Engineer: The target is a DUF4269 domain-containing protein from Cytophagales, possibly a single domain of it: MIDFLNLAYLRNGSAPQQLAFRELVHLRLMERLARWDPLLVGTVPIGIDVSGSDLDVICEVDDFEEFAQVVERFYGQQPAFCLTHKKIRDRWCIVASFQGEHFPVELFGQAVPTQGQYAYRHMLVEHRLLEELGDAFRQQIVALKKAGYKTEPAFAKVLGLEGDPYEILLSLEK

The starting design is a 72-residue minibinder: MDRRERALLEFLSRRLRIPASELARRNRQLIRTILKAVDPDDPDDELTPYFKTPGGLRKVRITGADLAAALR

Where do they meet?

Analyst: The binder's first strand pairs with a target strand, backbone to backbone, at the target's Leu83 and His85. Its second helix lies by target Cys82, and its second strand faces the target helix carrying Glu65 and Glu72. All structures and outcomes here are computed, not measured.

Engineer: The first step is p.Leu30Phe, where the binder's helix rests on target Cys82. Does the variant retain, exceed or fall short of the starting binding?

Analyst: It is predicted to fall far short, with no reliable bound arrangement. The aromatic ring may be too bulky for this spot.

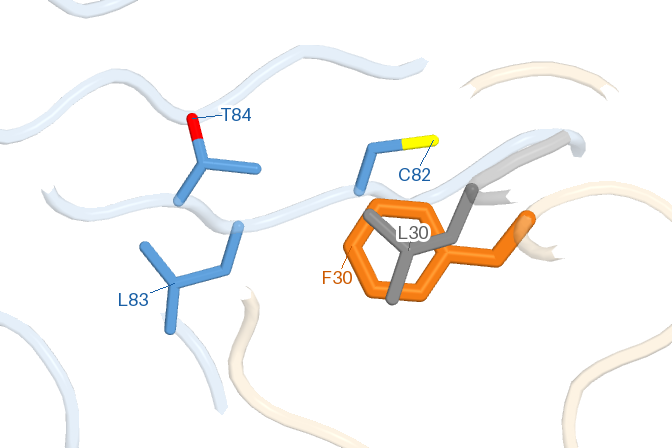
The p.Leu30Phe swap, old side chain gray and new orange, with target Cys82, Leu83 and Thr84 in blue. Throughout, dashed lines are the polar contacts of just the one model drawn; some don't hold up in repeat predictions, and the text doesn't count them.

Engineer: Binder Tyr50 hydrogen-bonds to target Glu65 and nestles against Ala68, Leu83, Thr84, His85 and Ile94, while binder Leu57 touches target Glu72. What's the likely effect of p.Tyr50Phe with p.Leu57Val?

Analyst: Likely a large loss in binding, and the binder's placement becomes uncertain. Phenylalanine lacks the hydrogen-bonding hydroxyl and valine has less reach, so either could be responsible.

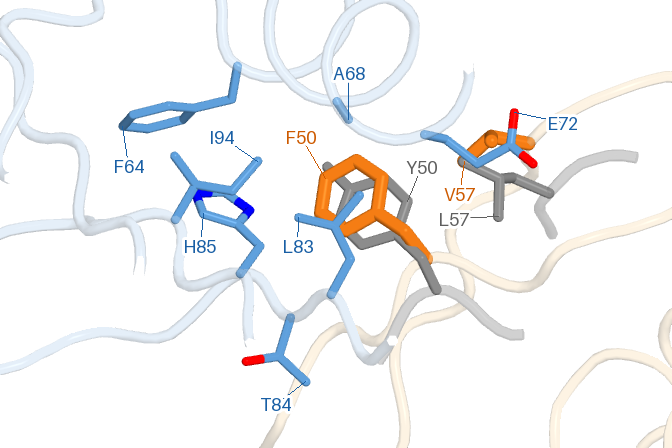
The p.Tyr50Phe and p.Leu57Val swaps, with target Ala68, Glu72, Leu83 and His85.

Engineer: Binder Gln29 grazes target Ala80 and Cys82. How does p.Gln29Ile, together with p.Tyr50Asp at that nestled tyrosine, alter the interaction?

Analyst: The predicted interaction is greatly diminished, and no convincing complex emerges. Aspartate removes the ring and brings negative charge near target Glu65, a plausible cause that isn't separated from the other swap.

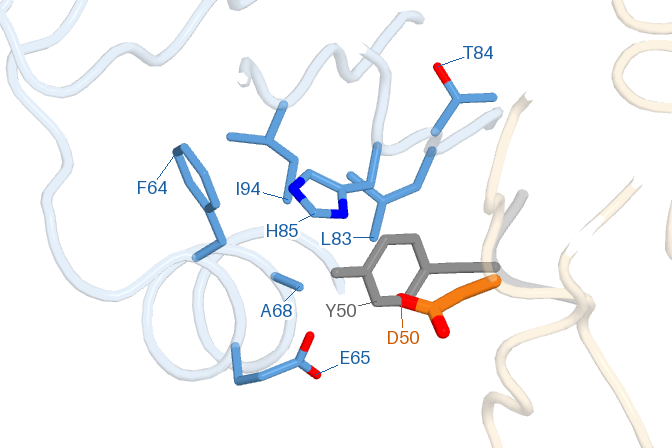
The p.Tyr50Asp swap overlaid on the earlier pose, with target Glu65, Leu83 and His85.

Engineer: Binder Thr33 lightly touches target Cys82 and Thr84, and binder Pro49 brushes target Leu83 and Thr84. With p.Thr33Trp and p.Pro49Ile, does the design hold on as well as before?

Analyst: No, it is expected to hold on far less well. Without a trustworthy pose, I can only suggest that tryptophan crowds the target strand or that isoleucine alters the binder's own.

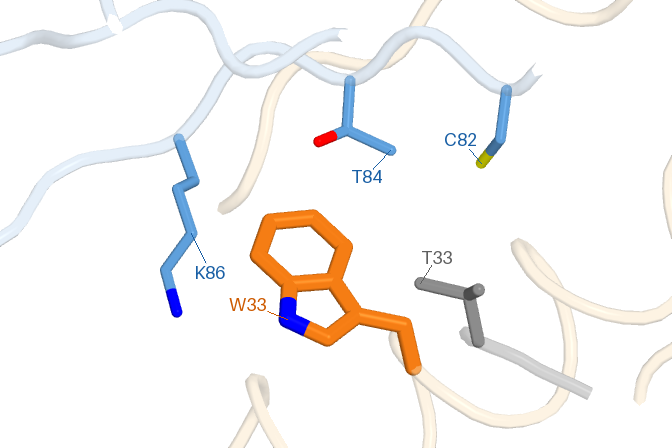
The p.Thr33Trp swap beside target Cys82, Thr84 and Lys86.

Engineer: Binder Leu47 lies against target Thr84 and Lys86, and binder Leu57 against target Glu72. Does p.Leu47Asn with p.Leu57Tyr favour or disfavour binding?

Analyst: It strongly disfavours predicted binding, leaving no dependable pose. Polar asparagine may be a poor substitute for leucine's nonpolar surface, or the tyrosine may not fit.

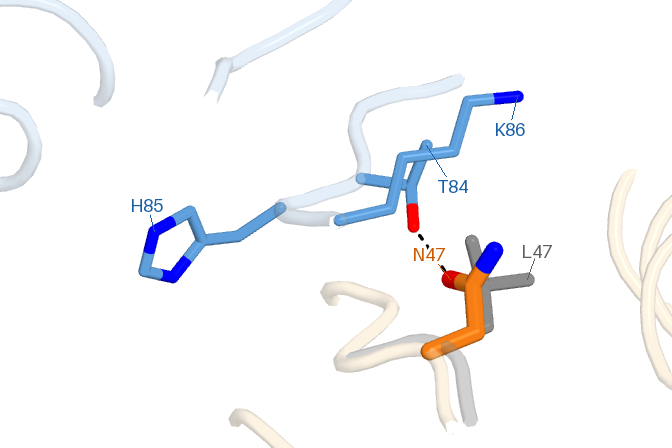
The p.Leu47Asn swap beside target Thr84, His85 and Lys86.

Engineer: Binder Leu47 and Tyr50 both rest on the target strand. How would p.Leu47Gln with p.Tyr50Met change engagement?

Analyst: Modelled engagement weakens sharply, and the binder has no clear placement. Two flexible side chains probably can't reproduce the packing of a leucine and a flat ring.

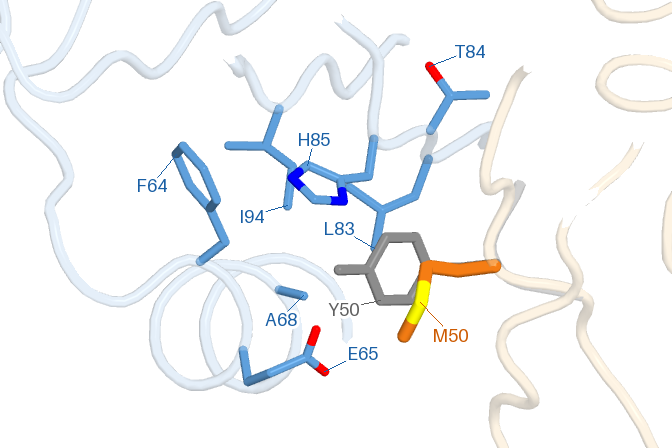
The p.Tyr50Met swap overlaid on the earlier pose, with target Glu65, Leu83 and Ile94.

Engineer: Take p.Leu47Tyr, at the contact with target Thr84 and Lys86, plus p.Lys59Met, where lysine forms a salt bridge with target Glu65. Does that retain, exceed or fall short of the best design so far?

Analyst: Its computed binding falls far short, with no credible complex. Methionine can't form the bridge and tyrosine may be oversized, but their effects are entangled.

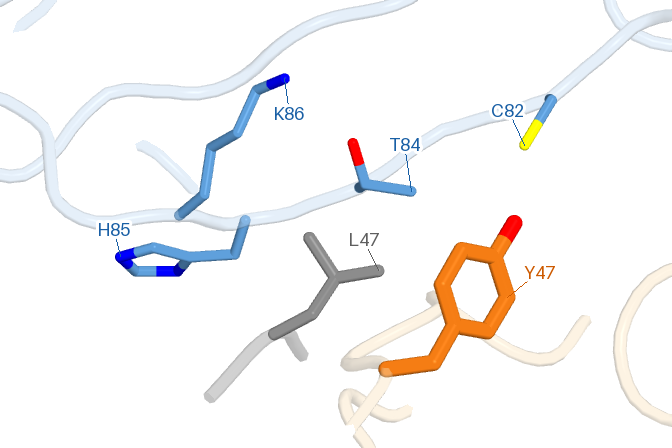
The p.Leu47Tyr swap with target Cys82, Thr84, His85 and Lys86.

Engineer: Binder Glu46 just reaches target Trp92. What's the likely effect of p.Glu46Gln with p.Lys59Arg, at the bridge to target Glu65?

Analyst: Likely a loss in binding. Gln46 keeps the light touch and Arg59 keeps the bridge, so the contacts don't explain it.

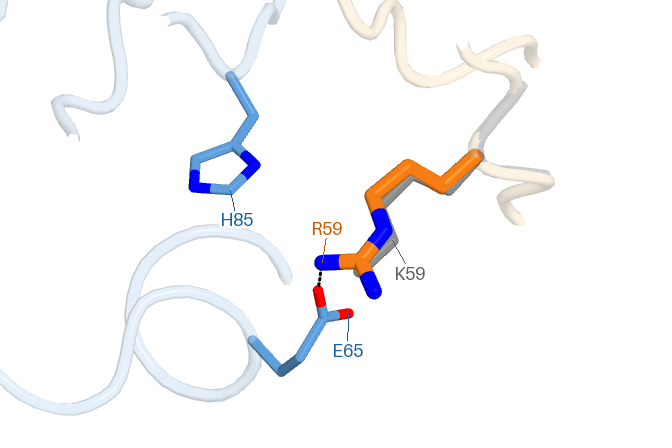
The p.Lys59Arg swap with target Glu65 and His85.

Engineer: How does p.Leu47Gly alone, at the leucine covering target Thr84 and Lys86, alter the interaction?

Analyst: The modelled interaction is greatly diminished, and the pose is unresolved. This step isolates the position: glycine presumably gives up needed packing and may also loosen the binder strand.

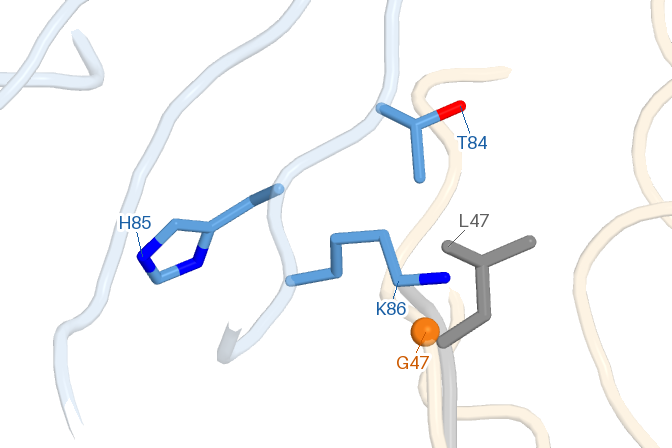
The p.Leu47Gly swap beside target Thr84, His85 and Lys86.

Engineer: Binder Gln29 skims target Ala80 and Cys82, as binder Glu46 does target Trp92. With p.Gln29Val and p.Glu46Ile, does it hold on as well?

Analyst: No, it is predicted to hold on less well. Val29 settles against target Ala80, but Ile46 finds no lasting partner. Losing the glutamate may outweigh the new packing.

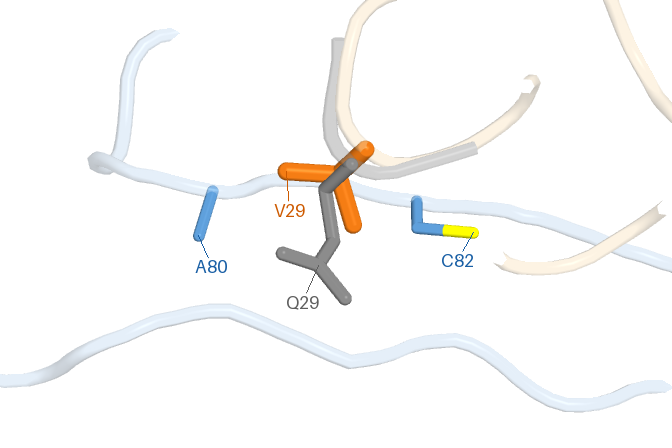
The p.Gln29Val swap with target Ala80 and Cys82.

Engineer: Binder Lys52 hydrogen-bonds to the backbone of target Gly76 and leans on target Phe81. Does p.Lys52Glu favour or disfavour binding?

Analyst: It heavily disfavours computed binding, with no well-defined complex. Glutamate can't donate that hydrogen bond, and its charge may be repelled by target Glu72 nearby.

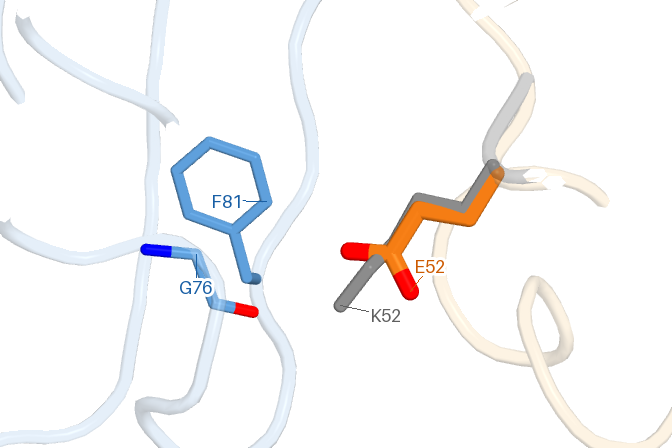
The p.Lys52Glu swap overlaid on the earlier pose, with target Gly76 and Phe81.

Engineer: How would p.Leu30Thr, at the leucine resting on target Cys82, change engagement?

Analyst: It strengthens predicted engagement, and this becomes the best design so far. Thr30 only brushes target Phe81 and Cys82. Given the phenylalanine result, a smaller side chain may let the helix sit more comfortably.

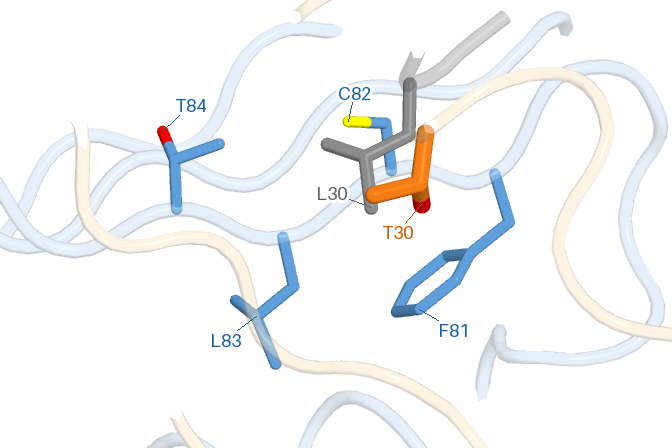
The p.Leu30Thr swap with target Phe81, Cys82, Leu83 and Thr84.

Engineer: On that design, consider p.Ala37Asp with p.Lys52Pro. The alanine has no stable target contact, and the lysine meets target Gly76 and Phe81. Does the variant retain, exceed or fall short of its parent's binding?

Analyst: It is predicted to exceed it by far, and both swaps carry forward. Asp37 forms a salt bridge with target Lys86, Pro52 sits against target Glu72, and binder Leu57 gains contact with target Gln69. Charge pairing and closer packing could both contribute, though neither swap is tried alone.

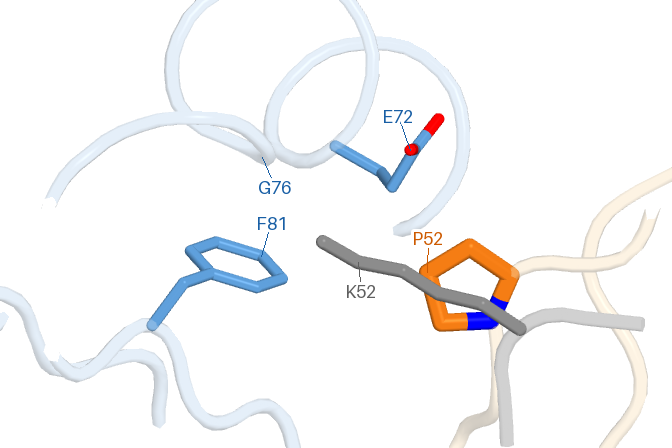
The p.Lys52Pro swap with target Glu72, Gly76 and Phe81.

Engineer: In this design, binder Arg26 forms a salt bridge with target Glu72. What's the likely effect of p.Arg26Asn?

Analyst: Likely no real change in binding, so arginine stays. Asn26 makes no persistent contact, suggesting the bridge adds little, as is common when water competes for the charges.

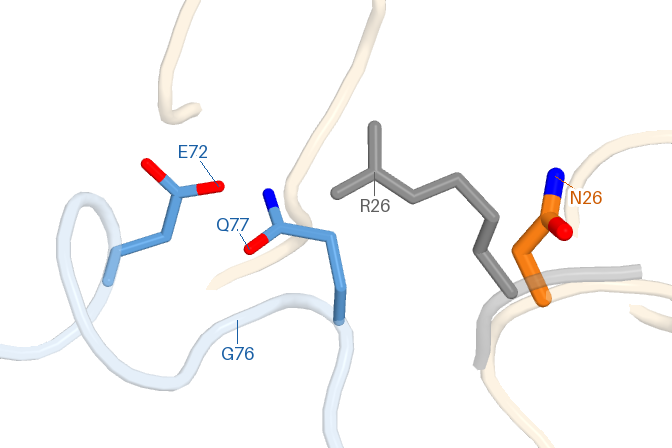
The p.Arg26Asn swap with target Glu72, Gly76 and Gln77.

Engineer: How does p.Arg26Tyr, at the same bridge to target Glu72, alter the interaction?

Analyst: The predicted interaction is diminished. Tyr26 also lacks a steady partner, so contacts don't explain the difference from asparagine. The rigid ring may be harder to accommodate.

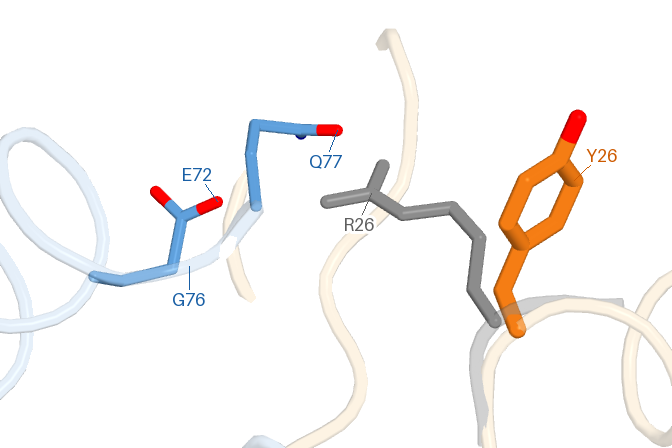
The p.Arg26Tyr swap with target Glu72, Gly76 and Gln77.

Engineer: Binder Glu46 grazes target Trp92, and binder Leu57 now covers target Ala68, Gln69 and Glu72. With p.Glu46His and p.Leu57Val, does it hold on as well?

Analyst: No, its modelled hold is far weaker. Both positions keep their partners, but binder Asp37 loses its bridge to target Lys86, and binder Lys59 stops packing against target Glu65. The damage appears to be indirect.

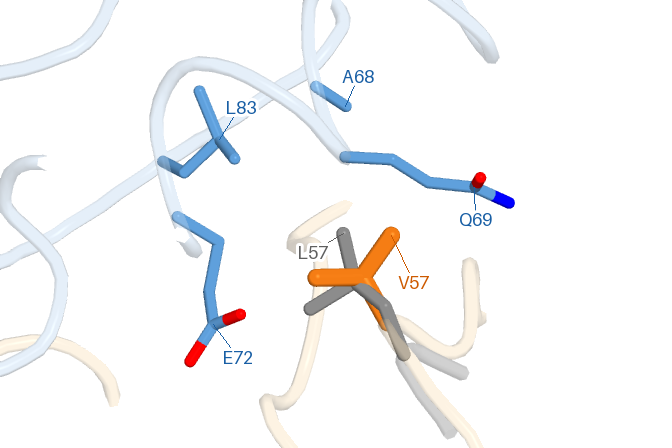
The p.Leu57Val swap with target Ala68, Gln69, Glu72 and Leu83.

Engineer: Binder Thr33 sits on target Cys82. Does p.Thr33Met, paired with p.Glu46His beside target Trp92, favour or disfavour binding?

Analyst: It strongly disfavours predicted binding. Met33 reaches target Cys82 and Thr84, and binder Lys59 gains a hydrogen bond and packing with target His85, but no longer packs against Glu65. His46 has no stable contact, and target Lys86 loses both binder Asp37 and Leu47. Both histidine variants break the Asp37 bridge, which implicates that swap without proving it.

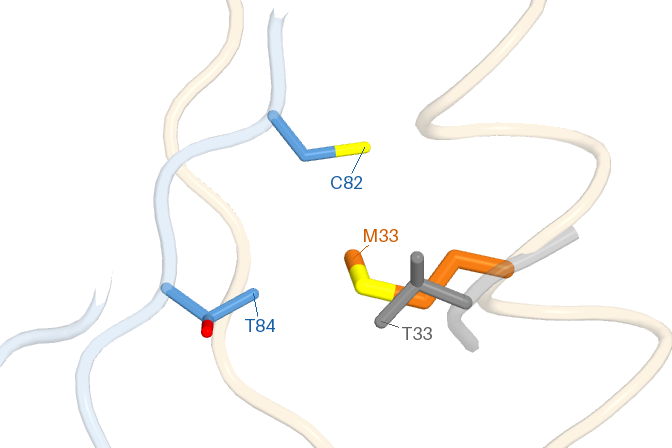
The p.Thr33Met swap with target Cys82 and Thr84.

Engineer: Binder Leu47 lies on target Thr84 and Lys86, and binder Pro49 skims target Leu83 and Thr84. How would p.Leu47Ile with p.Pro49Gly change engagement?

Analyst: It strengthens computed engagement, and both swaps are kept. The contacts are unchanged and offer no explanation. Isoleucine suits strands, and removing proline may ease the backbone, so either could help.

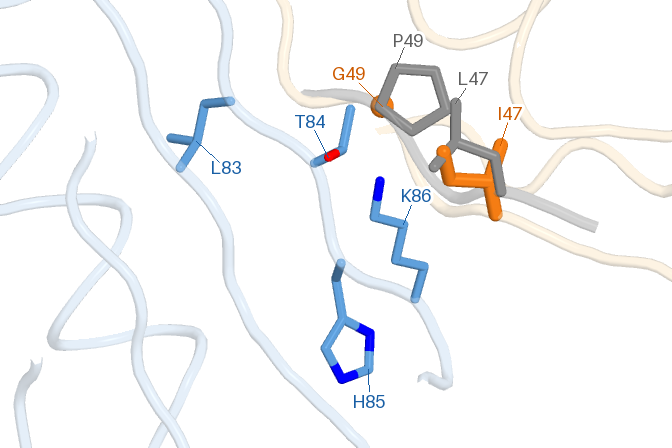
The p.Leu47Ile and p.Pro49Gly swaps with target Leu83, Thr84, His85 and Lys86.

Engineer: Which design is best overall?

Analyst: The one carrying p.Leu30Thr, p.Ala37Asp, p.Leu47Ile, p.Pro49Gly and p.Lys52Pro. Its interface is confidently modelled, and its predicted binding is far better than the starting design's: MDRRERALLEFLSRRLRIPASELARRNRQTIRTILKDVDPDDPDDEITGYFPTPGGLRKVRITGADLAAALR

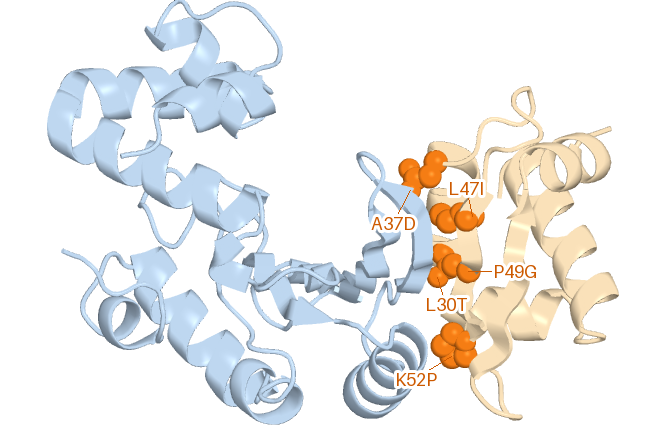
The final complex, target pale blue and binder pale orange, with side chains changed from the start as orange spheres.

Engineer: What does this target want from a binder?

Analyst: The predictions favour a strand that pairs through binder Thr48 and Tyr50 with target His85 and Leu83. Position 50 suits tyrosine, whose ring packs between the target's strand and helix and whose hydroxyl can reach Glu65. Position 47 suits a branched nonpolar side chain over target Thr84 and Lys86.

Around that core, they favour a small threonine at binder position 30 by target Cys82, leucine at 57 against the target helix, and complementary charges: binder Asp37 for target Lys86, and binder Lys59 for target Glu65. The binder's Asp37 and Pro52 are supported as a pair, as are its Ile47 and Gly49.

They argue against aromatic rings at binder positions 26 and 30, glycine at 47 and glutamate at 52. Every variant replacing binder Thr33, Glu46, Tyr50, Leu57 or Lys59 also fares worse, though always alongside a second swap.